Interviewer: The site on trafficking protein particle complex subunit 6A is a stretch of hydrophobic helical surface with charged side chains among and around it. How does a binder cover the greasy part while accommodating the charges?

The target sequence is: MADTVLFEFLHTEMVAELWAHDPDPGPGGQKMSLSVLEGMGFRVGQALGERLPRETLAFREELDVLKFLCKDLWVAVFQKQMDSLRTNHQGTYVLQDNSFPLLLPMASGLQYLEEAPKFLAFTCGLLRGALYTLGIESVVTASVAALPVCKFQVVIPKS

The starting minibinder, 73 residues long, is: MSLEDVRKEALDKMKEFAEKVGGIRGFFLYAFLEERLDKSVELAVKDDSEETKEELKKHFRRLIKEIEEALRQ

Here is the predicted structure of the unmutated complex.
Amino acid sequence: MADTVLFEFLHTEMVAELWAHDPDPGPGGQKMSLSVLEGMGFRVGQALGERLPRETLAFREELDVLKFLCKDLWVAVFQKQMDSLRTNHQGTYVLQDNSFPLLLPMASGLQYLEEAPKFLAFTCGLLRGALYTLGIESVVTASVAALPVCKFQVVIPKS
Amino acid sequence: MSLEDVRKEALDKMKEFAEKVGGIRGFFLYAFLEERLDKSVELAVKDDSEETKEELKKHFRRLIKEIEEALRQ
Repeated sequence: MADTVLFEFLHTEMVAELWAHDPDPGPGGQKMSLSVLEGMGFRVGQALGERLPRETLAFREELDVLKFLCKDLWVAVFQKQMDSLRTNHQGTYVLQDNSFPLLLPMASGLQYLEEAPKFLAFTCGLLRGALYTLGIESVVTASVAALPVCKFQVVIPKS
Repeated sequence: MSLEDVRKEALDKMKEFAEKVGGIRGFFLYAFLEERLDKSVELAVKDDSEETKEELKKHFRRLIKEIEEALRQ
């Protein structure tokens, strides 16, 4: 679809262009870092969380919110569902996408593992921002053992 | 034409595309571009350089062309 291709292109261009122009933090200079990308995702995620149809949802448990992310949010952003959701039932969740769209262009054999974090930072922020708007503070990290499989770890602290 | 004028033009084009796509997906696409452009402008203003602002305008115009091309598809 044209919309999917456009988003993936714009996201890739965002990473490449901003990274090329800010290779190192400096006083007063232009900077792009993993934290900036995550922050941008956080704000978009907040906006998404406010827009999603909350009046039709009754979240009874923390797990219900995570299921919502794997299905409704992921479909809204990536037009697919997460492949699995696992939990230790004590505030740690692992969301897995076996063919993550933003990693597919990288799978062509460059320094894929070394560069993967900059293609995941926005999405980690997106998940954290959506959770925040839904009333849950979290820590979201991502890992890639083999492209294009991505695991997102969501830790919800008790206090 | 100011940096803000070009930013607004890009967002107006994305709004048109987002409405064609519709739903939460369309909203996401608009919110994504808005956030990206806002951050780019913020960084350019900190630099306080007319050369940086002109380069950014050229970048936004290229983004407008990409969005227009997607609209035609």

Designer: It lays its second helix across the site, with support from the first and third. Every structure and binding outcome here comes from computation, not measurement. Each mutant is compared with the parent sequence, meaning the best design up to that point.

Interviewer: What does F32L do, in the binder's second helix?

Designer: Computed binding is about the same. The phenylalanine sits among target F7, L10, H11, M14 and F122, and leucine reaches all of them except H11. A smaller hydrophobic residue seems adequate, but the parent sequence keeps F32.

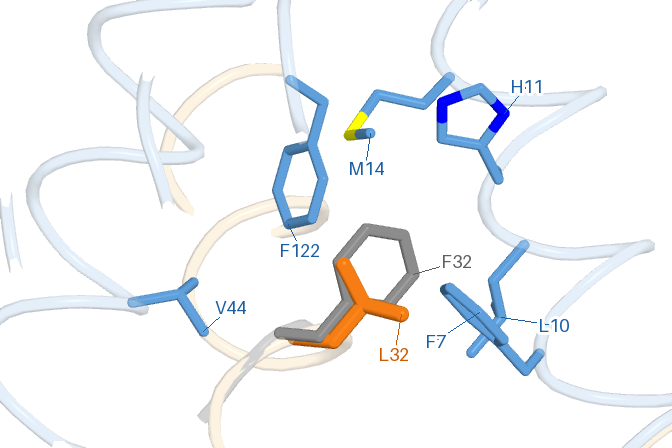
F32L is shown with the old side chain in gray, the new one in orange and target residues, including F7, L10, H11, M14 and F122, in blue. The close-ups each come from a single predicted structure, whose polar contacts are dashed; the text follows the consensus of the predictions, so the two can differ.

Interviewer: And L29V, a turn earlier?

Designer: Predicted affinity is far lower. Binder L29 rests against target F7, and with valine the model cannot place the binder reliably. Valine is shorter and less suited to a helix, so either reach or helix stability could be responsible.

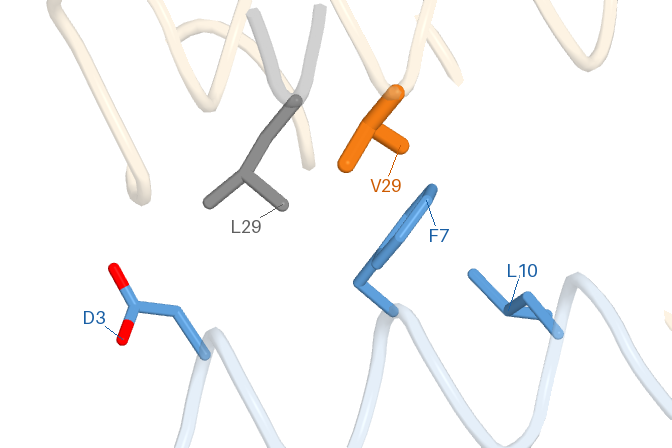
L29V is shown near target D3, F7 and L10.

Interviewer: What about E35P in the same helix?

Designer: The predicted effect is strongly negative. Binder E35 lies against target M40, R43 and V44 and forms a salt bridge with that arginine. The mutant has no dependable bound structure. Proline removes the charge and probably disrupts the helix too.

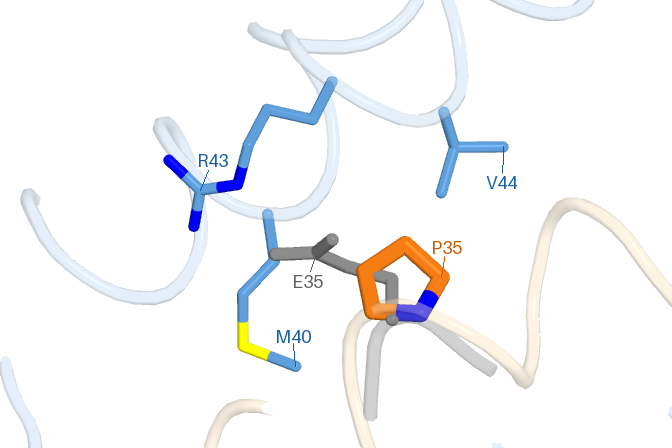
E35P is laid onto the parent's pose beside target M40, R43 and V44.

Interviewer: How do F28Y and E66D fare together?

Designer: Computed binding goes down sharply, and the binder's position becomes uncertain. In the parent sequence, F28 nestles among target F7, V44, L48 and V77, while E66, on the third helix, touches target F9. Burying a tyrosine hydroxyl could be costly, but this mutant cannot separate the two replacements.

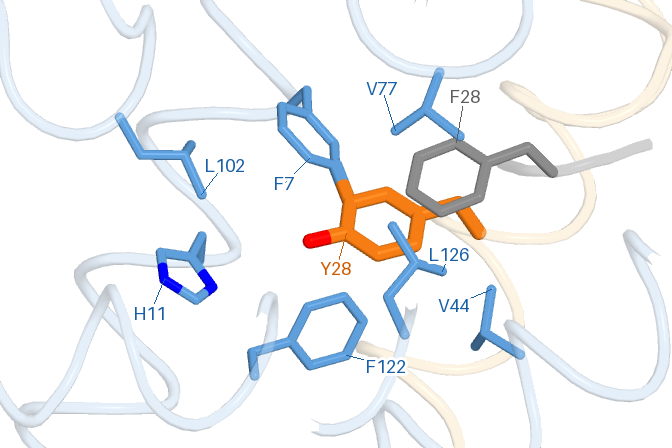
F28Y is shown among target residues including F7, V44, V77 and F122.

Interviewer: And R25H with E35R?

Designer: That mutant is far less likely to bind, by the model, which finds no convincing arrangement for it. Binder R25, early in the second helix, pairs with target D3 and hydrogen bonds to target Q79 and nearby backbone. Histidine may fall short of those partners, while E35R puts a positive charge opposite target R43. Either could contribute.

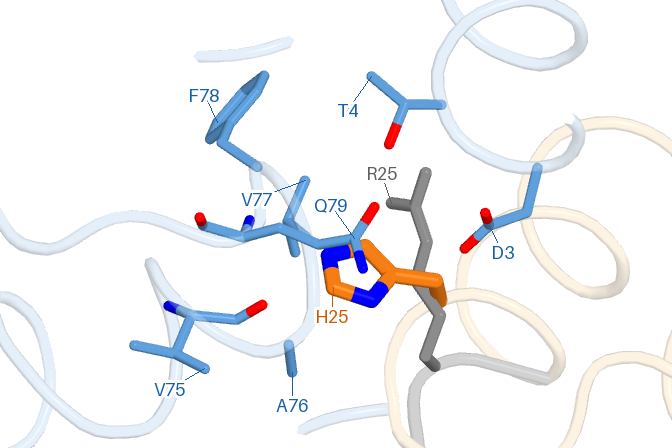
R25H is laid onto the parent's pose near target D3, A76, V77 and Q79.

Interviewer: What comes of A31V with L43R, both in the second helix?

Designer: Predicted affinity is higher, and this becomes the parent sequence. Valine meets target V44, which alanine only grazes. Binder L43 has no consistent partner, whereas the new arginine forms a salt bridge with target E17 and leans on target H21. Binder I24 also gains contact with target L48. Neither replacement can take the credit alone.

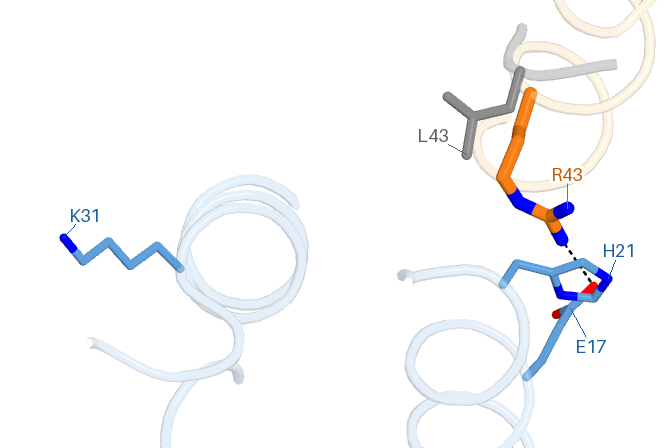
L43R is shown with target E17, H21 and K31.

Interviewer: What about M14R, in the binder's first helix?

Designer: Computed binding goes down a long way. The methionine only brushes target L6 and L10, and arginine finds no lasting partner. Elsewhere the packing shifts, with binder L29 moving from target F7 to D3. Direct contacts explain little here; the methionine may help hold the binder's own helices together.

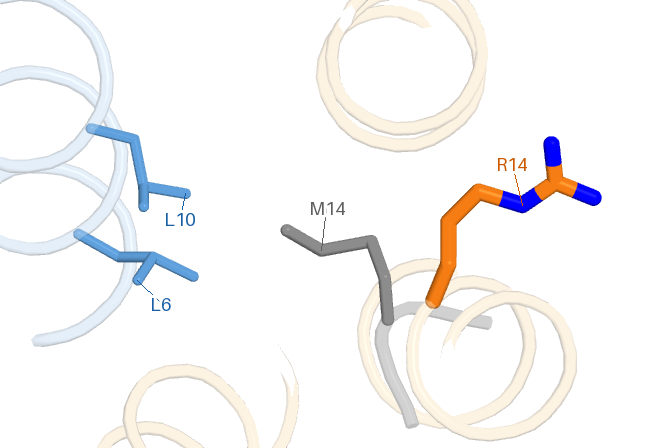
Binder M14R is shown beside target L6 and L10.

Interviewer: How does E35D compare?

Designer: Its predicted effect is negative. Aspartate keeps the salt bridge to target R43 but loses target M40 and V44. That suggests glutamate's extra methylene matters, providing packing that charge alone cannot replace.

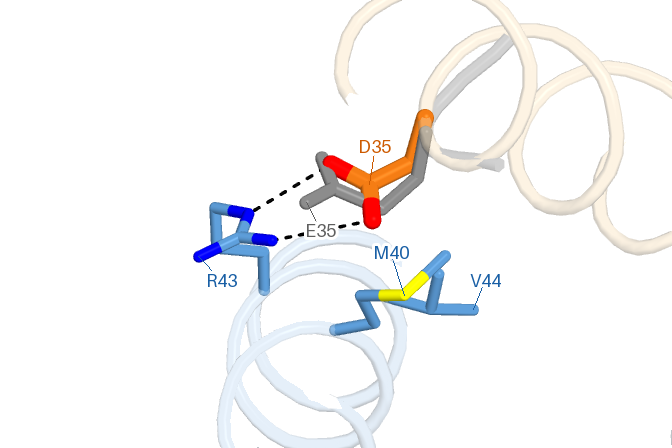
E35D is shown with target M40, R43 and V44.

Interviewer: And F28L?

Designer: Predicted affinity is lower. Leucine still meets target F7, L48 and V77 but no longer reaches V44, and binder R25 trades a hydrogen bond with target Q79 for one with T4. The phenyl ring appears to fill this hydrophobic hollow better.

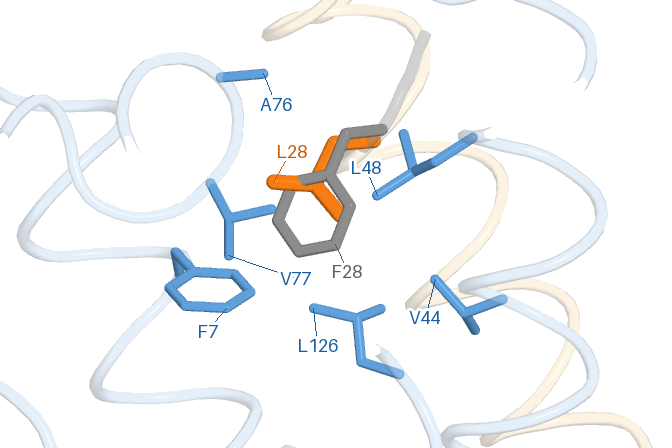
F28L is shown among target residues including F7, V44, L48 and V77.

Interviewer: What happens with L33F, midway along the second helix?

Designer: Computed binding goes up, so F33 joins the parent sequence. Both side chains contact target L10. Binder L63 gains target E13, while binder V31 and R36 lose target V44 and M40, respectively. The ring may cover target L10 more fully or adjust the binder's helices, though the contacts do not settle why.

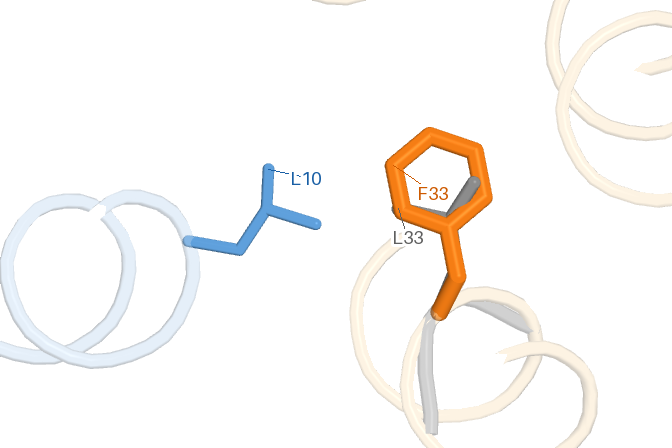
L33F is shown next to target L10.

Interviewer: What does the charge reversal R36E do?

Designer: Predicted affinity hardly changes, and the parent sequence stays. Binder R36, in the second helix, has a salt bridge to target E13 and lies against target M14. Glutamate keeps only the latter contact, so the salt bridge seems to contribute little overall.

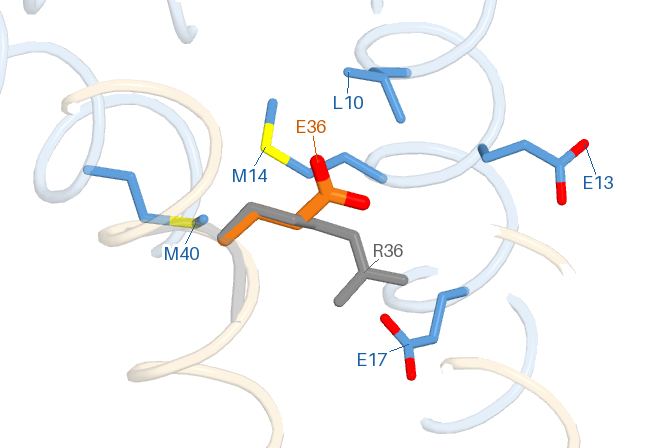
R36E is shown with target L10, E13, M14, E17 and M40.

Interviewer: And A70L, in the third helix?

Designer: By the model, this mutant is much less likely to bind. Binder A70 sits against target L6, and with leucine no trustworthy complex emerges. There is probably too little room for the larger side chain.

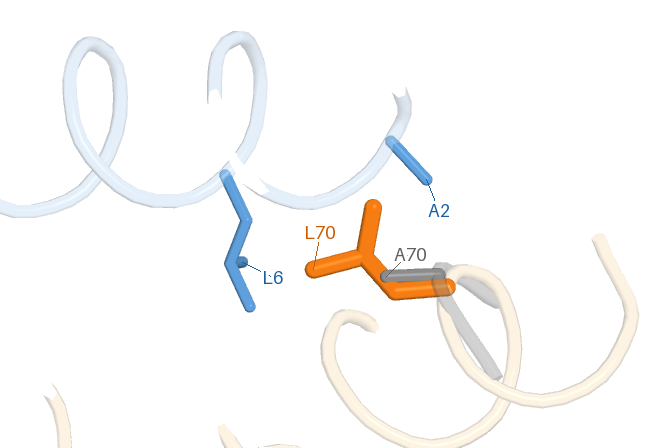
A70L is laid onto the parent's pose beside target A2 and L6.

Interviewer: How about F33I?

Designer: Computed binding goes down. Isoleucine still touches target L10, but among other shifts binder L63 loses target E13 and binder A70 loses target L6. Since phenylalanine outperforms both leucine and isoleucine, its size or flat shape may support the surrounding packing.

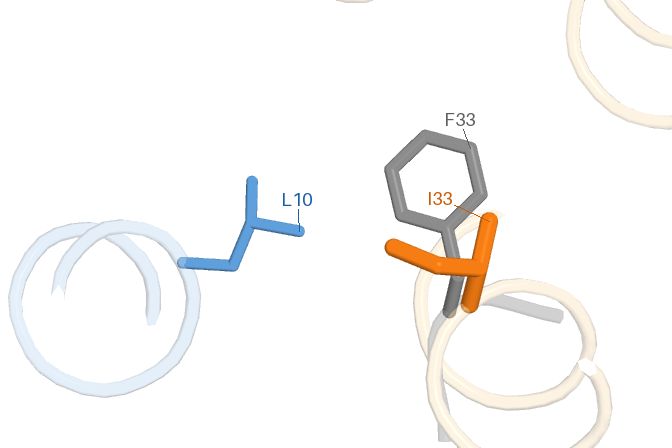
F33I is shown next to target L10.

Interviewer: What does E66S change?

Designer: The predicted effect is neutral, and E66 stays. Serine touches target F9 just as glutamate does, so neither the charge nor the length appears necessary here.

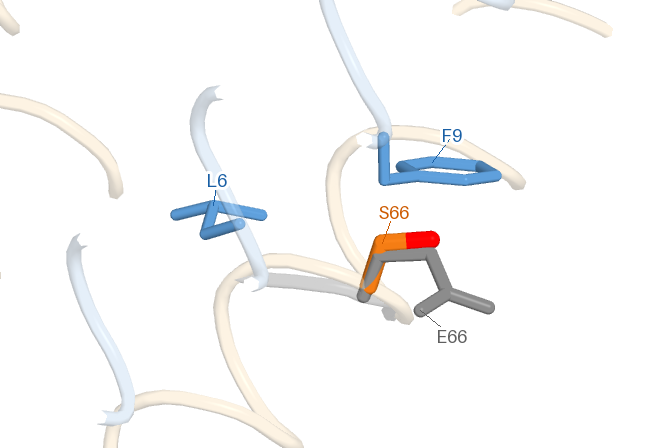
E66S is shown with target L6 and F9.

Interviewer: And R36F?

Designer: The predicted effect is positive, and the mutant becomes the parent sequence. Phenylalanine gives up the salt bridge and spreads over target E13, M14 and E17. Further along the helix, binder K39 and R43 both gain target L18. With arginine and glutamate performing alike, this position seems to reward covering the methionine and the glutamates' carbon chains more than matching charge.

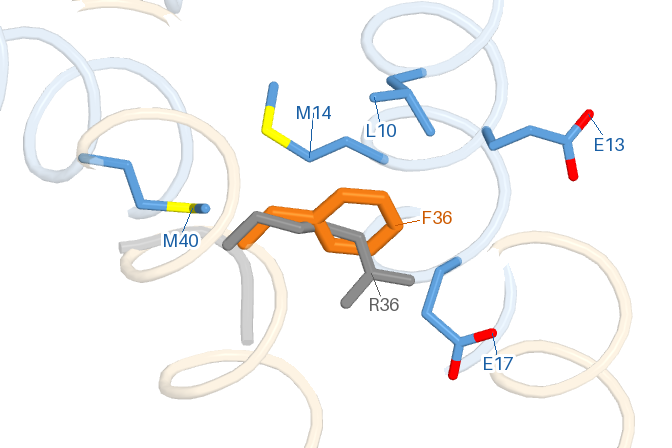
R36F is shown with target L10, E13, M14, E17 and M40.

Interviewer: What is the result of E35K?

Designer: Predicted affinity is lower. Lysine retains target V44 but loses M40 and R43, including the salt bridge, and probably repels that arginine. Taken with E35D, this suggests the position needs both negative charge and reach.

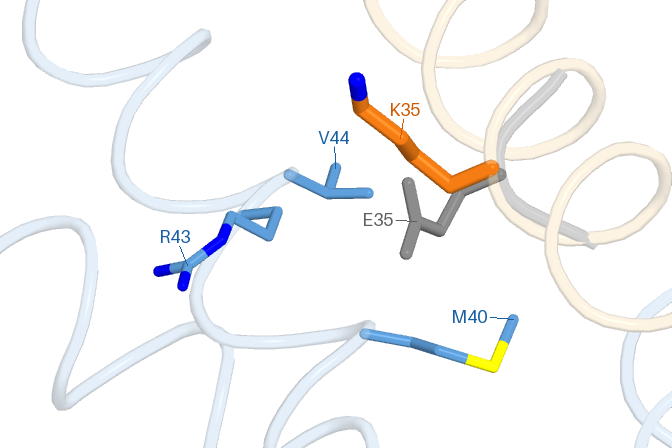
E35K is shown with target M40, R43 and V44.

Interviewer: What about M14G together with R25Y?

Designer: Computed binding goes down steeply. Tyrosine touches target D3 and hydrogen bonds to its backbone, but loses arginine's salt bridge there and its hydrogen bonds to target A76, V77 and Q79. Glycine gives up methionine's faint contact with target L6 and L10 and may loosen the first helix. The loss cannot be assigned to either replacement alone.

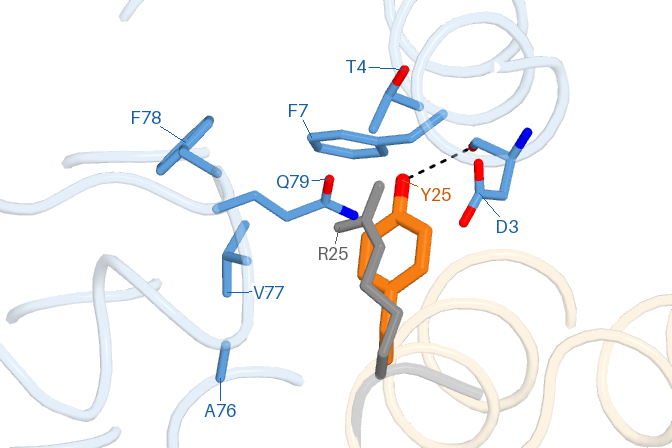
R25Y is shown near target residues including D3, A76, V77 and Q79.

Interviewer: And R43L, which restores the binder's original leucine?

Designer: Computed binding holds about level, so the parent sequence keeps R43. That arginine now contacts target L18 and hydrogen bonds to the backbone of target L18 and H21, while leucine merely skims L18. Those bonds look dispensable in this background. That hints at a role for A31V in the earlier gain, without isolating it.

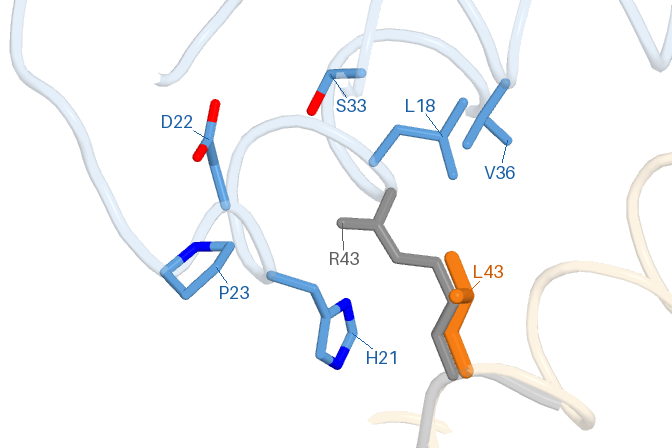
Binder R43L is shown near target residues including L18, H21 and D22.

Interviewer: What if F32W accompanies R43L?

Designer: The mutant is less likely to bind, by the model. Tryptophan keeps target F7, L10, H11, M14 and F122 and adds V44, while leucine again gives up the backbone hydrogen bonds. Because R43L alone changes little, F32W is the likely cause. A pocket that accepts leucine or phenylalanine may be crowded by tryptophan.

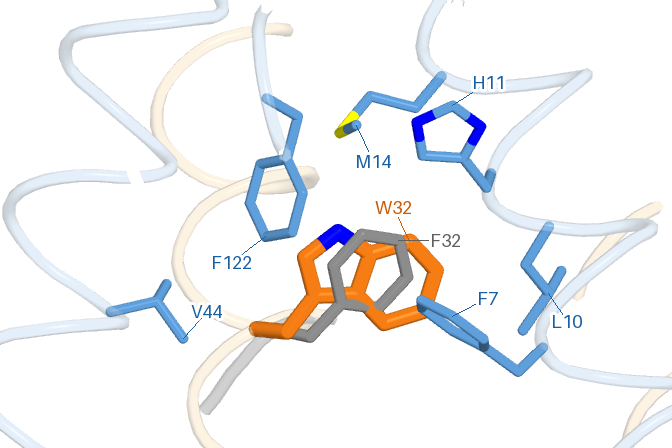
F32W is shown among target F7, L10, H11, M14, V44 and F122.

Interviewer: Which design is best overall?

Designer: The one carrying A31V, L33F, R36F and L43R. Its predicted affinity is far higher than the starting design's, and its interface is modelled with confidence.

Its sequence is: MSLEDVRKEALDKMKEFAEKVGGIRGFFLYVFFEEFLDKSVERAVKDDSEETKEELKKHFRRLIKEIEEALRQ

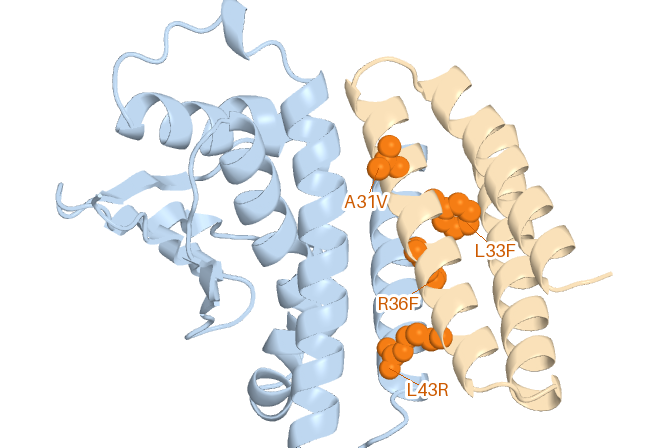
The final complex is shown with the target in pale blue, the binder in pale orange and the side chains that differ from the start as orange spheres.

Interviewer: So what does this target want from a binder?

Designer: The predictions favor a second helix with a closely fitted hydrophobic face. That means phenylalanine at binder position 28 and leucine at 29 against target F7, phenylalanine or leucine at 32, and phenylalanines at 33 and 36 over target L10 and M14. Valine at 31 suits target V44, though its separate contribution is unknown.

Among charged residues, they favor binder E35 opposite target R43. Binder R25 opposite target D3 also looks worth keeping, although it is only ever replaced alongside another residue. Binder positions 43 and 66 are more forgiving, while methionine at 14 and a small residue at 70 are best retained.

They argue against tryptophan at binder position 32, leucine at 28 or 70, valine at 29, isoleucine at 33, arginine at 14, and a proline, a shorter acid or a positive charge at 35.